Scientist: A leucine on one strand of this Bacteroidota flavin oxidoreductase offers a binder both backbone hydrogen bonds and a greasy side chain. The target reads: MERFYRRDFINTLSGVRNAHLLGTLSYKKVPNLGLFNSVTHIGATPPHLGFIMRPLTVPRQTYHNIKAQGHFTLNQVTLGTYQQAHQASAKYEVDEPEFEAVGLTPYFSETHRAPYVAESPIQIGLELAEEHHIKANGALFIVGKVVEIRLQSHLIADDGHIRMDAAQAVGVAGLDHYYRPEPIAQLPYPRPGQEDKILKPKNN

The starting minibinder, 76 residues long, reads: SDAGRYTVAVRKRDGGTVVVTAIESGERVTINWVPDSDRERQRRAERLSRRSVRELRRTDPALLAFLQRVARGLAQ

Backbone model:
Amino acid sequence: MERFYRRDFINTLSGVRNAHLLGTLSYKKVPNLGLFNSVTHIGATPPHLGFIMRPLTVPRQTYHNIKAQGHFTLNQVTLGTYQQAHQASAKYEVDEPEFEAVGLTPYFSETHRAPYVAESPIQIGLELAEEHHIKANGALFIVGKVVEIRLQSHLIADDGHIRMDAAQAVGVAGLDHYYRPEPIAQLPYPRPGQEDKILKPKNN
Amino acid sequence: SDAGRYTVAVRKRDGGTVVVTAIESGERVTINWVPDSDRERQRRAERLSRRSVRELRRTDPALLAFLQRVARGLAQ
């Protein structure tokens, strides 16, 4: 019990982070699921996303599946799924059916070979591109090339952004404090010499 | 059950063609792309793209705008 602290002061210093469920498939074709809150933008041309895995001081099914298969998914966590996503961070046994255990449904598209989370309104299919070992603490930075995007059509705004509020996306601070972000503003592109467009906007 | 299938093709600055495929099924759209391009596949993709653009302009201009932005971003 006491060796499984869930609260870590340092984890809160990085603020409210995104939350994604990472879908993988084992060599035995068992879908696996893990919660990650470090997904980060790497580049758009071509599109890549990255995330941190904790040091491999213990076996991690997610890592083995990614290395063996070379593909995975990232699935937006929402107001309707955050409890199931949180439970997916538990220490399940190797090849335990985690989708079923947490009450989520795997979905395989025609073209991507890793399971999506069917209940997620924003689903991203990736191929393994790079693995970087972080010397400071032994963590791994995993880079995936985006090869497929599946999303509910109504989430696409006219200006090309994905409406995270309509998706009911949630964030997390630390390991266990969940937040529902509310949109505040869409601000114009910042330029030196045009500060008043942002700092003294025309209200109303 | 009538999934729409659409193709949007954009020329890259350095040559070749980005071909973005979108499949509507239910309330979702699945979007993927193939960067490889021989000339015959490029020509077919461009013809399909003109057809898709014409259809989406009439039936779903928001999706068209999104696919064109995706394709242009990939073509940079």

How do the two meet?

Colleague: The binder's third strand pairs with the target strand carrying that leucine, Leu151, while its second helix lies against target Ile156 and Gly160. All the structures and binding outcomes here are computed predictions, not measurements.

Scientist: Binder Gly73, in the second helix, just grazes target Thr45. What is the net effect of G73Y on binding?

Colleague: A large predicted loss, so the starting design remains our reference, the best so far. The variant has no reliable placement on the target. Perhaps a tyrosine ring cannot fit where glycine sits.

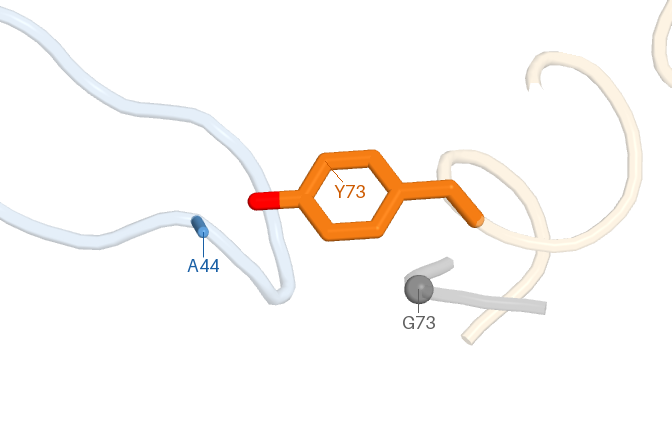
G73Y near target Ala44, with the old residue in gray, the new one in orange and the target's in blue. Here and below, any dashes link polar atoms that lie close in one sampled model; the discussion ignores those that don't recur across predictions.

Scientist: In the same helix, Phe66 rests on target Ile156 and Gly160. Is F66V good or bad for binding?

Colleague: Good, by prediction, and it becomes the reference. Valine keeps only the Gly160 contact, which leaves the gain unexplained.

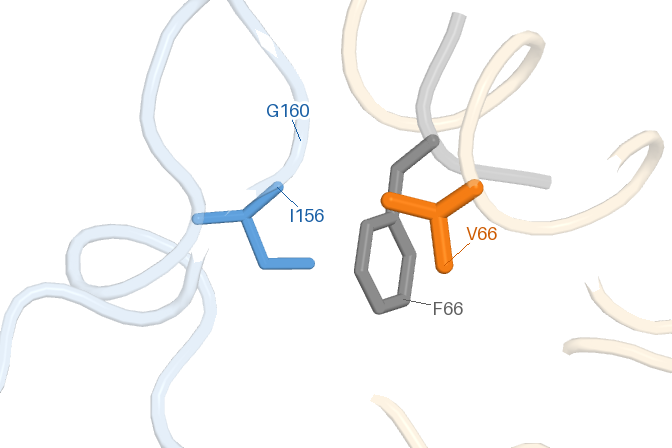
F66V beside target Ile156 and Gly160.

Scientist: Binder Val29, in the third strand, shares a backbone hydrogen bond with target Leu151 and nestles against it. What is the expected affinity change for V29S?

Colleague: A large decrease. Serine holds no lasting contact, the binder shifts, and its Arg28, Thr30 and Asn32 lose interactions too. A small polar residue probably supports both the strand and its hydrophobic packing less well.

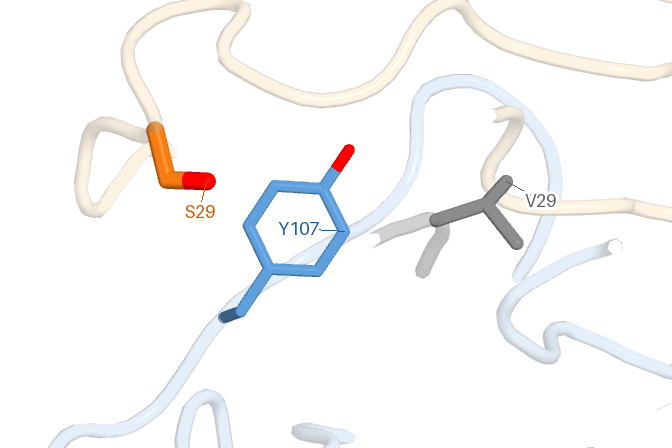
V29S with target Tyr107, the old binder overlaid on the new pose.

Scientist: Next along, Thr30 touches target Glu148 and hydrogen-bonds to Arg150. If the binder carried T30W, would it bind more strongly?

Colleague: No, it is predicted to weaken greatly. The binder docks differently, with tryptophan against target Pro121, Gln123, Arg150, Leu151 and Gln152. The ring is probably too bulky for the original arrangement, so these contacts come at that arrangement's expense.

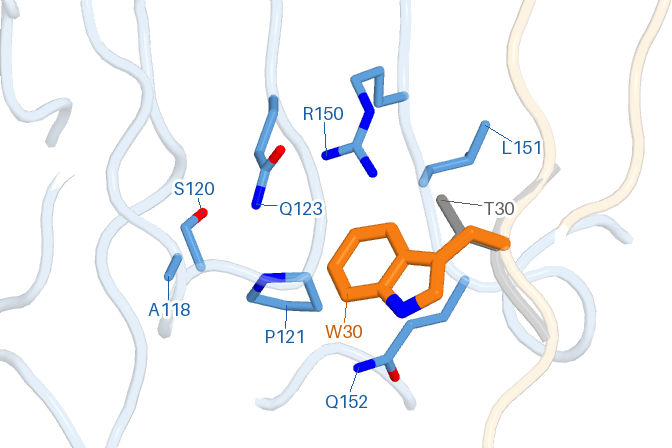
T30W among target Pro121, Gln123, Arg150, Leu151 and Gln152, the old binder overlaid on the new pose.

Scientist: Back to binder Val29, against target Leu151. Does V29L weaken binding?

Colleague: No, predicted binding looks unaffected, and the reference keeps valine. Leucine preserves the backbone bond and the packing, probably because it is also hydrophobic, though binder Arg28 loses touch with target Gln152.

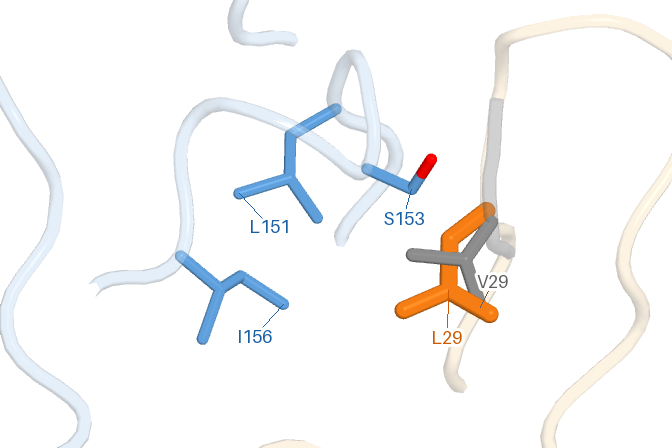
V29L near target Leu151, Ser153 and Ile156.

Scientist: Binder Ala62, in the second helix, touches target Asp158. Changing it along with Leu151's partner gives V29R+A62F. What is the net effect?

Colleague: A large net loss in modelled binding, with no dependable docking. Either a charge beside Leu151 or a ring crowding Asp158 could be responsible, and this variant cannot separate them.

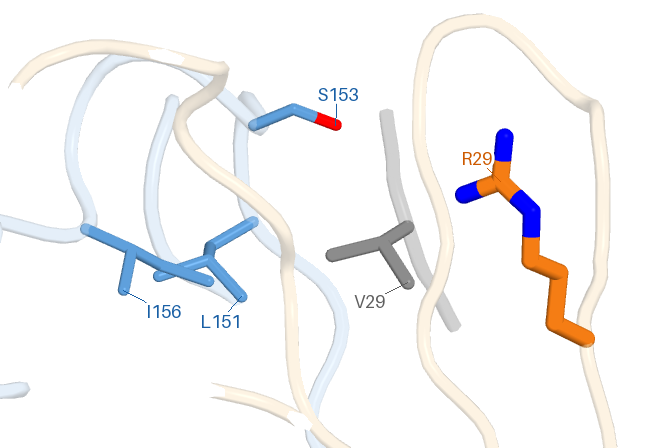
V29R near target Leu151, Ser153 and Ile156, the variant overlaid on the earlier design's pose.

Scientist: At those same positions, facing target Leu151 and Asp158, is V29L+A62E good or bad?

Colleague: Very bad for predicted binding. Binder Leu29 keeps the backbone bond, but Glu62 puts a negative charge near target Asp158, and binder Val66 leaves target Gly160. Since V29L alone is neutral, A62E is the likely cause, plausibly through repulsion.

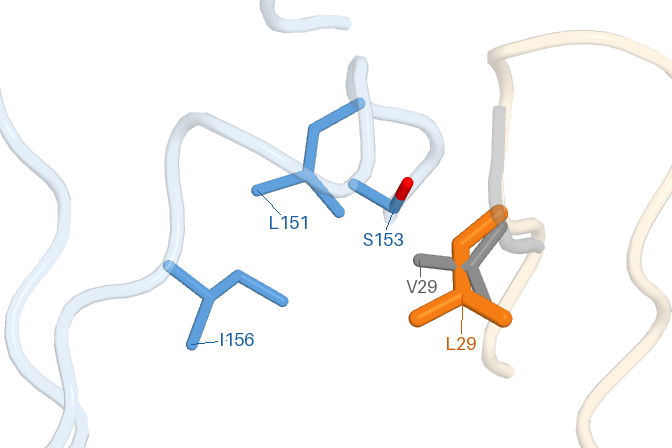
V29L, from V29L+A62E, with target Leu151, Ser153 and Ile156.

Scientist: Binder Ile23, in the second strand, has no persistent target contact, while Val66 touches target Gly160. What affinity change is expected for I23D+V66F?

Colleague: An increase, making this the reference. The restored Phe66 meets target Ser153 and Ile156. Binder Arg5 gains a salt bridge to target Glu110, and binder Gly26 and Trp33 gain backbone bonds to target Ser153 and Val147, although binder Arg28 and Asn32 shed some contacts.

Only I23D now separates the reference from the start, which points to that change as helpful. Asp23 has no persistent target contact either, so its effect may be indirect.

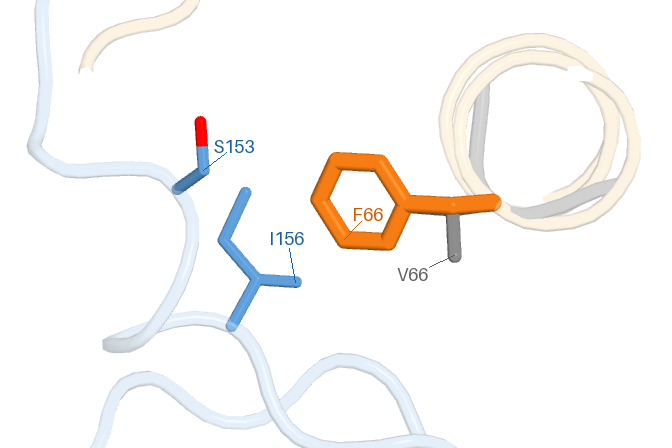
V66F, from I23D+V66F, beside target Ser153 and Ile156, the old binder overlaid on the new pose.

Scientist: Asp14, in a binder loop, brushes target Thr45, and Val29 still lies against target Leu151. Would D14G+V29E strengthen binding?

Colleague: No, it is expected to weaken instead. Gly14 makes no stable contact. Glu29 keeps the backbone bond but trades packing against Leu151 for contact and a hydrogen bond with target Ser153, which binder Phe66 no longer touches. The cost could come from a charge beside hydrophobic residues, a looser loop, or both.

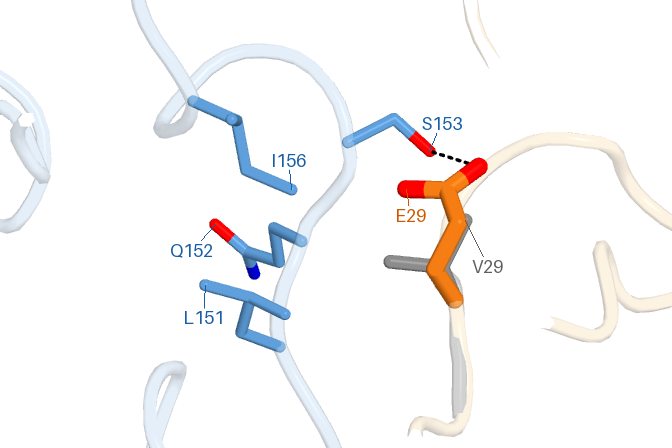
V29E, from D14G+V29E, near target Leu151, Gln152, Ser153 and Ile156.

Scientist: With binder Val29 on target Leu151 in this newer reference, does V29L alone weaken binding?

Colleague: No, the prediction is again about level, and valine stays. Leucine keeps the backbone bond and leans on target Ser153, while binder Val70 loses contact with target Ile156. Either hydrophobic residue seems able to sustain the strand pairing.

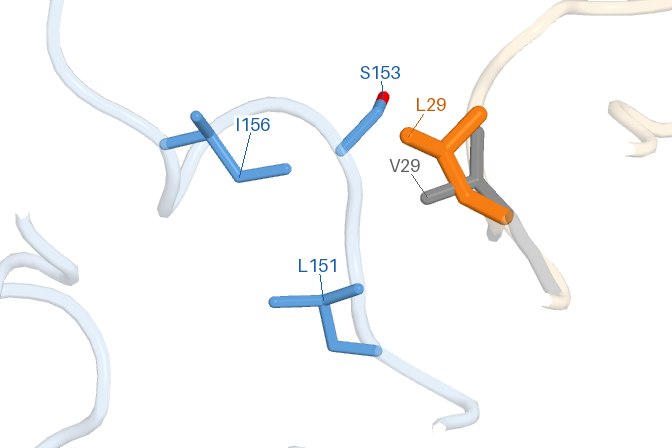
V29L alongside target Leu151, Ser153 and Ile156.

Scientist: Arg28, in the binder's third strand, hydrogen-bonds to target Gln123 and the Ser120 backbone, and lies against Leu151 and the similarly charged Arg150. What is the net effect of R28I?

Colleague: No net effect is predicted, so arginine stays. Isoleucine touches target Gln152, and binder Val29 and Trp33 pick up packing. Losing the hydrogen bonds may be offset by relief from charge repulsion.

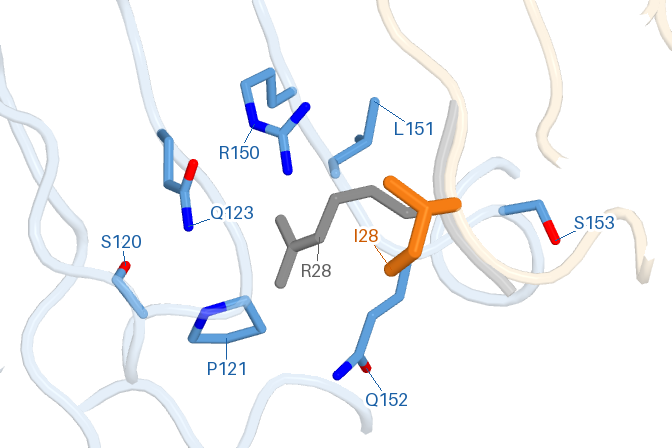
R28I among target Ser120, Gln123, Arg150, Leu151 and Gln152.

Scientist: Arg69, in the binder's second helix, rests against target Asp158. Good or bad for binding: R69F?

Colleague: Neither, as modelled, and it is not kept. The ring spreads over target Asp158, Asp159 and Gly160, and the binder's third strand gains some packing. That may just compensate for removing a positive charge beside an acidic loop.

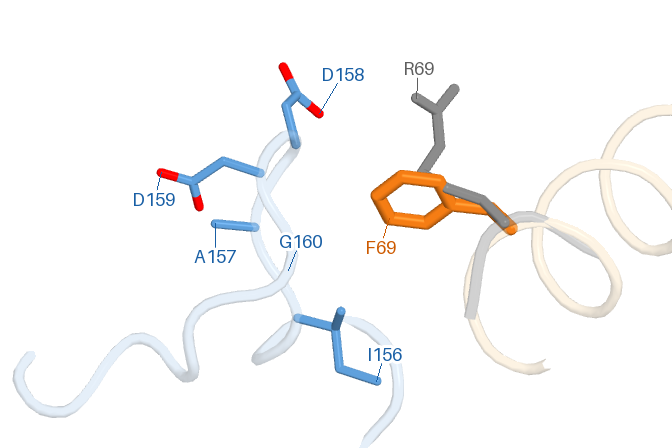
R69F beside the target stretch from Ile156 to Gly160.

Scientist: Gly26, in a binder loop, hydrogen-bonds through its backbone to target Ser153. What is the expected affinity change for G26Q?

Colleague: None to speak of, so the reference stands, despite added contacts from binder Arg28 and Trp33. Glutamine makes the same backbone bond, which presumably depends little on the side chain.

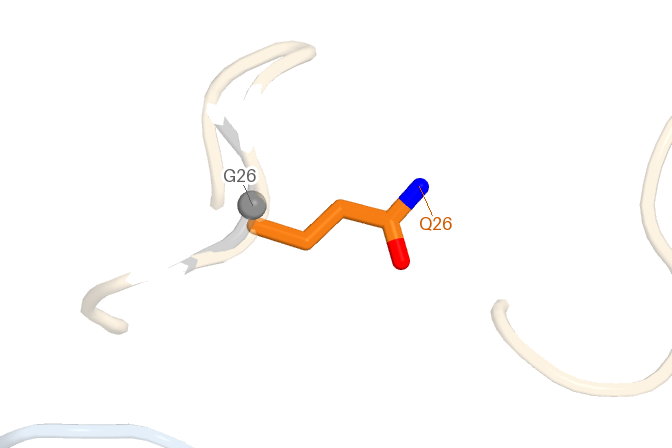
G26Q, with no target residue near enough to draw.

Scientist: Its neighbor Glu27 also bonds to target Ser153 through the backbone. Would E27N make binding stronger?

Colleague: No, predicted binding stays about the same, and glutamate remains. Asparagine preserves that bonding, and binder Arg28 adds a backbone bond to Ser153. The negative charge appears dispensable here.

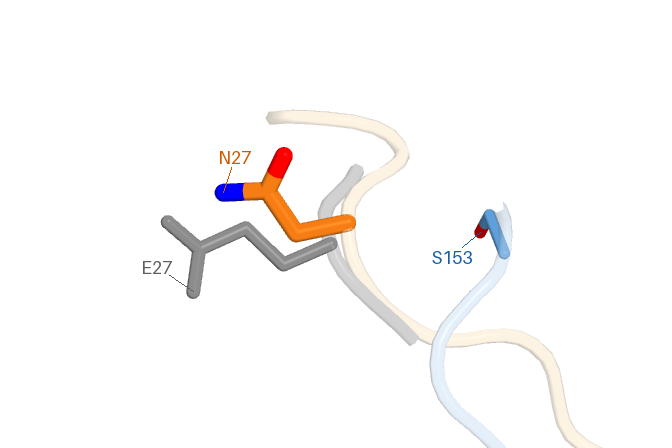
E27N next to target Ser153.

Scientist: Binder Thr30 now sits against target Glu148 and Arg150. Does T30S weaken binding?

Colleague: No, computed binding looks unaffected, and threonine stays. Serine hydrogen-bonds to Arg150, and binder Asn32 gains a bond to target Thr111. These polar contacts may make up for the lost packing, without the crowding suspected for tryptophan.

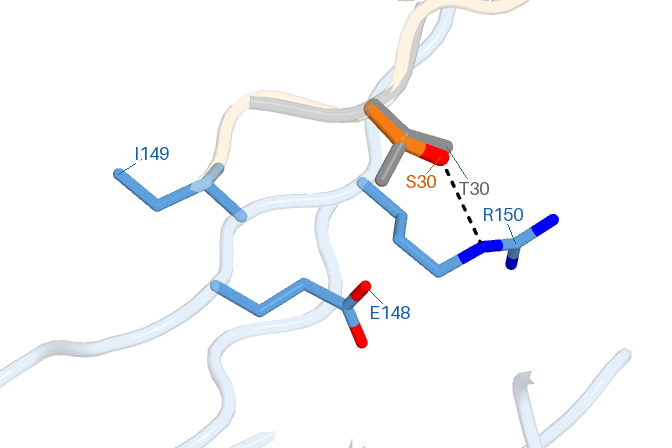
T30S facing target Glu148, Ile149 and Arg150.

Scientist: Trp33, in the binder's third strand, lies against target Pro47 and Ile149 and shares a backbone bond with Val147. What is the net effect of W33F?

Colleague: A net gain in predicted binding, and it becomes the reference. Phenylalanine keeps those interactions and also presses against target Val146 and Val147. The smaller, wholly nonpolar ring probably fits this hydrophobic patch more snugly.

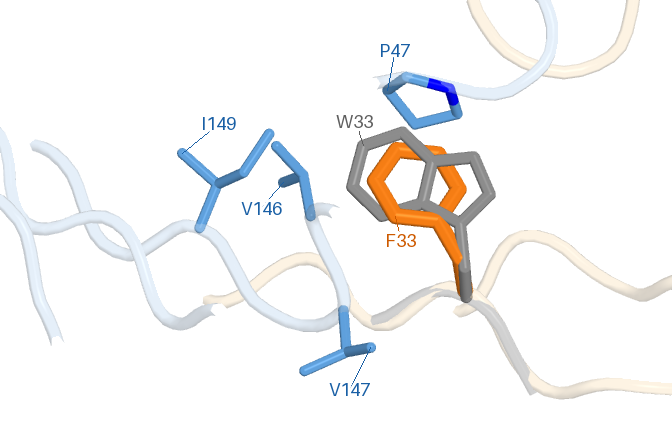
W33F against target Pro47, Val146, Val147 and Ile149.

Scientist: Which design comes out best overall?

Colleague: The one carrying I23D+W33F, with position 66 back at phenylalanine. It is predicted to bind far better than the start, with a confidently modelled interface. Its sequence is: SDAGRYTVAVRKRDGGTVVVTADESGERVTINFVPDSDRERQRRAERLSRRSVRELRRTDPALLAFLQRVARGLAQ

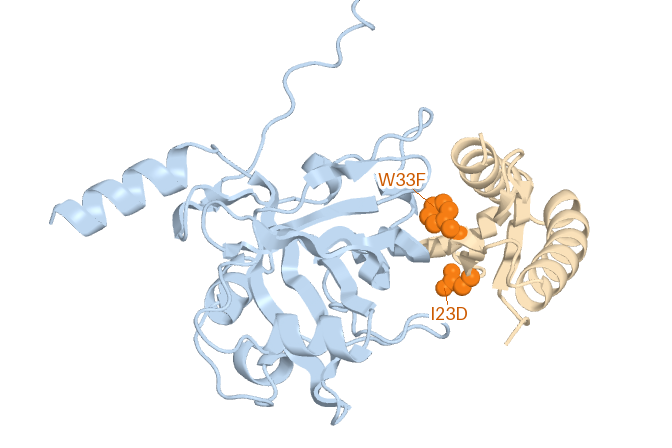
The final complex, with the target in pale blue, the binder in pale orange and the side chains of I23D+W33F as orange spheres.

Scientist: So what does this target want from a binder?

Colleague: The predictions favor a backbone that pairs along its strand, with binder positions 27, 29, 31 and 33 bonding to target Ser153, Leu151, Ile149 and Val147. On the binder, they favor valine or leucine at 29, a small hydroxyl-bearing residue at 30, and phenylalanine over tryptophan at 33. Aspartate is preferred at 23, for reasons the contacts leave open.

Binder Phe66 and Val70 cover target Ile156, though valine at 66 does better in the starting background, so a ring there does not look essential. Binder positions 26, 27, 28 and 69 each tolerate the one replacement tried.

The predictions argue against serine at 29, bulky rings at 30 or 73, and an acid at 62 beside target Asp158. Charged residues at 29 are also suspect, although they appear only alongside other changes.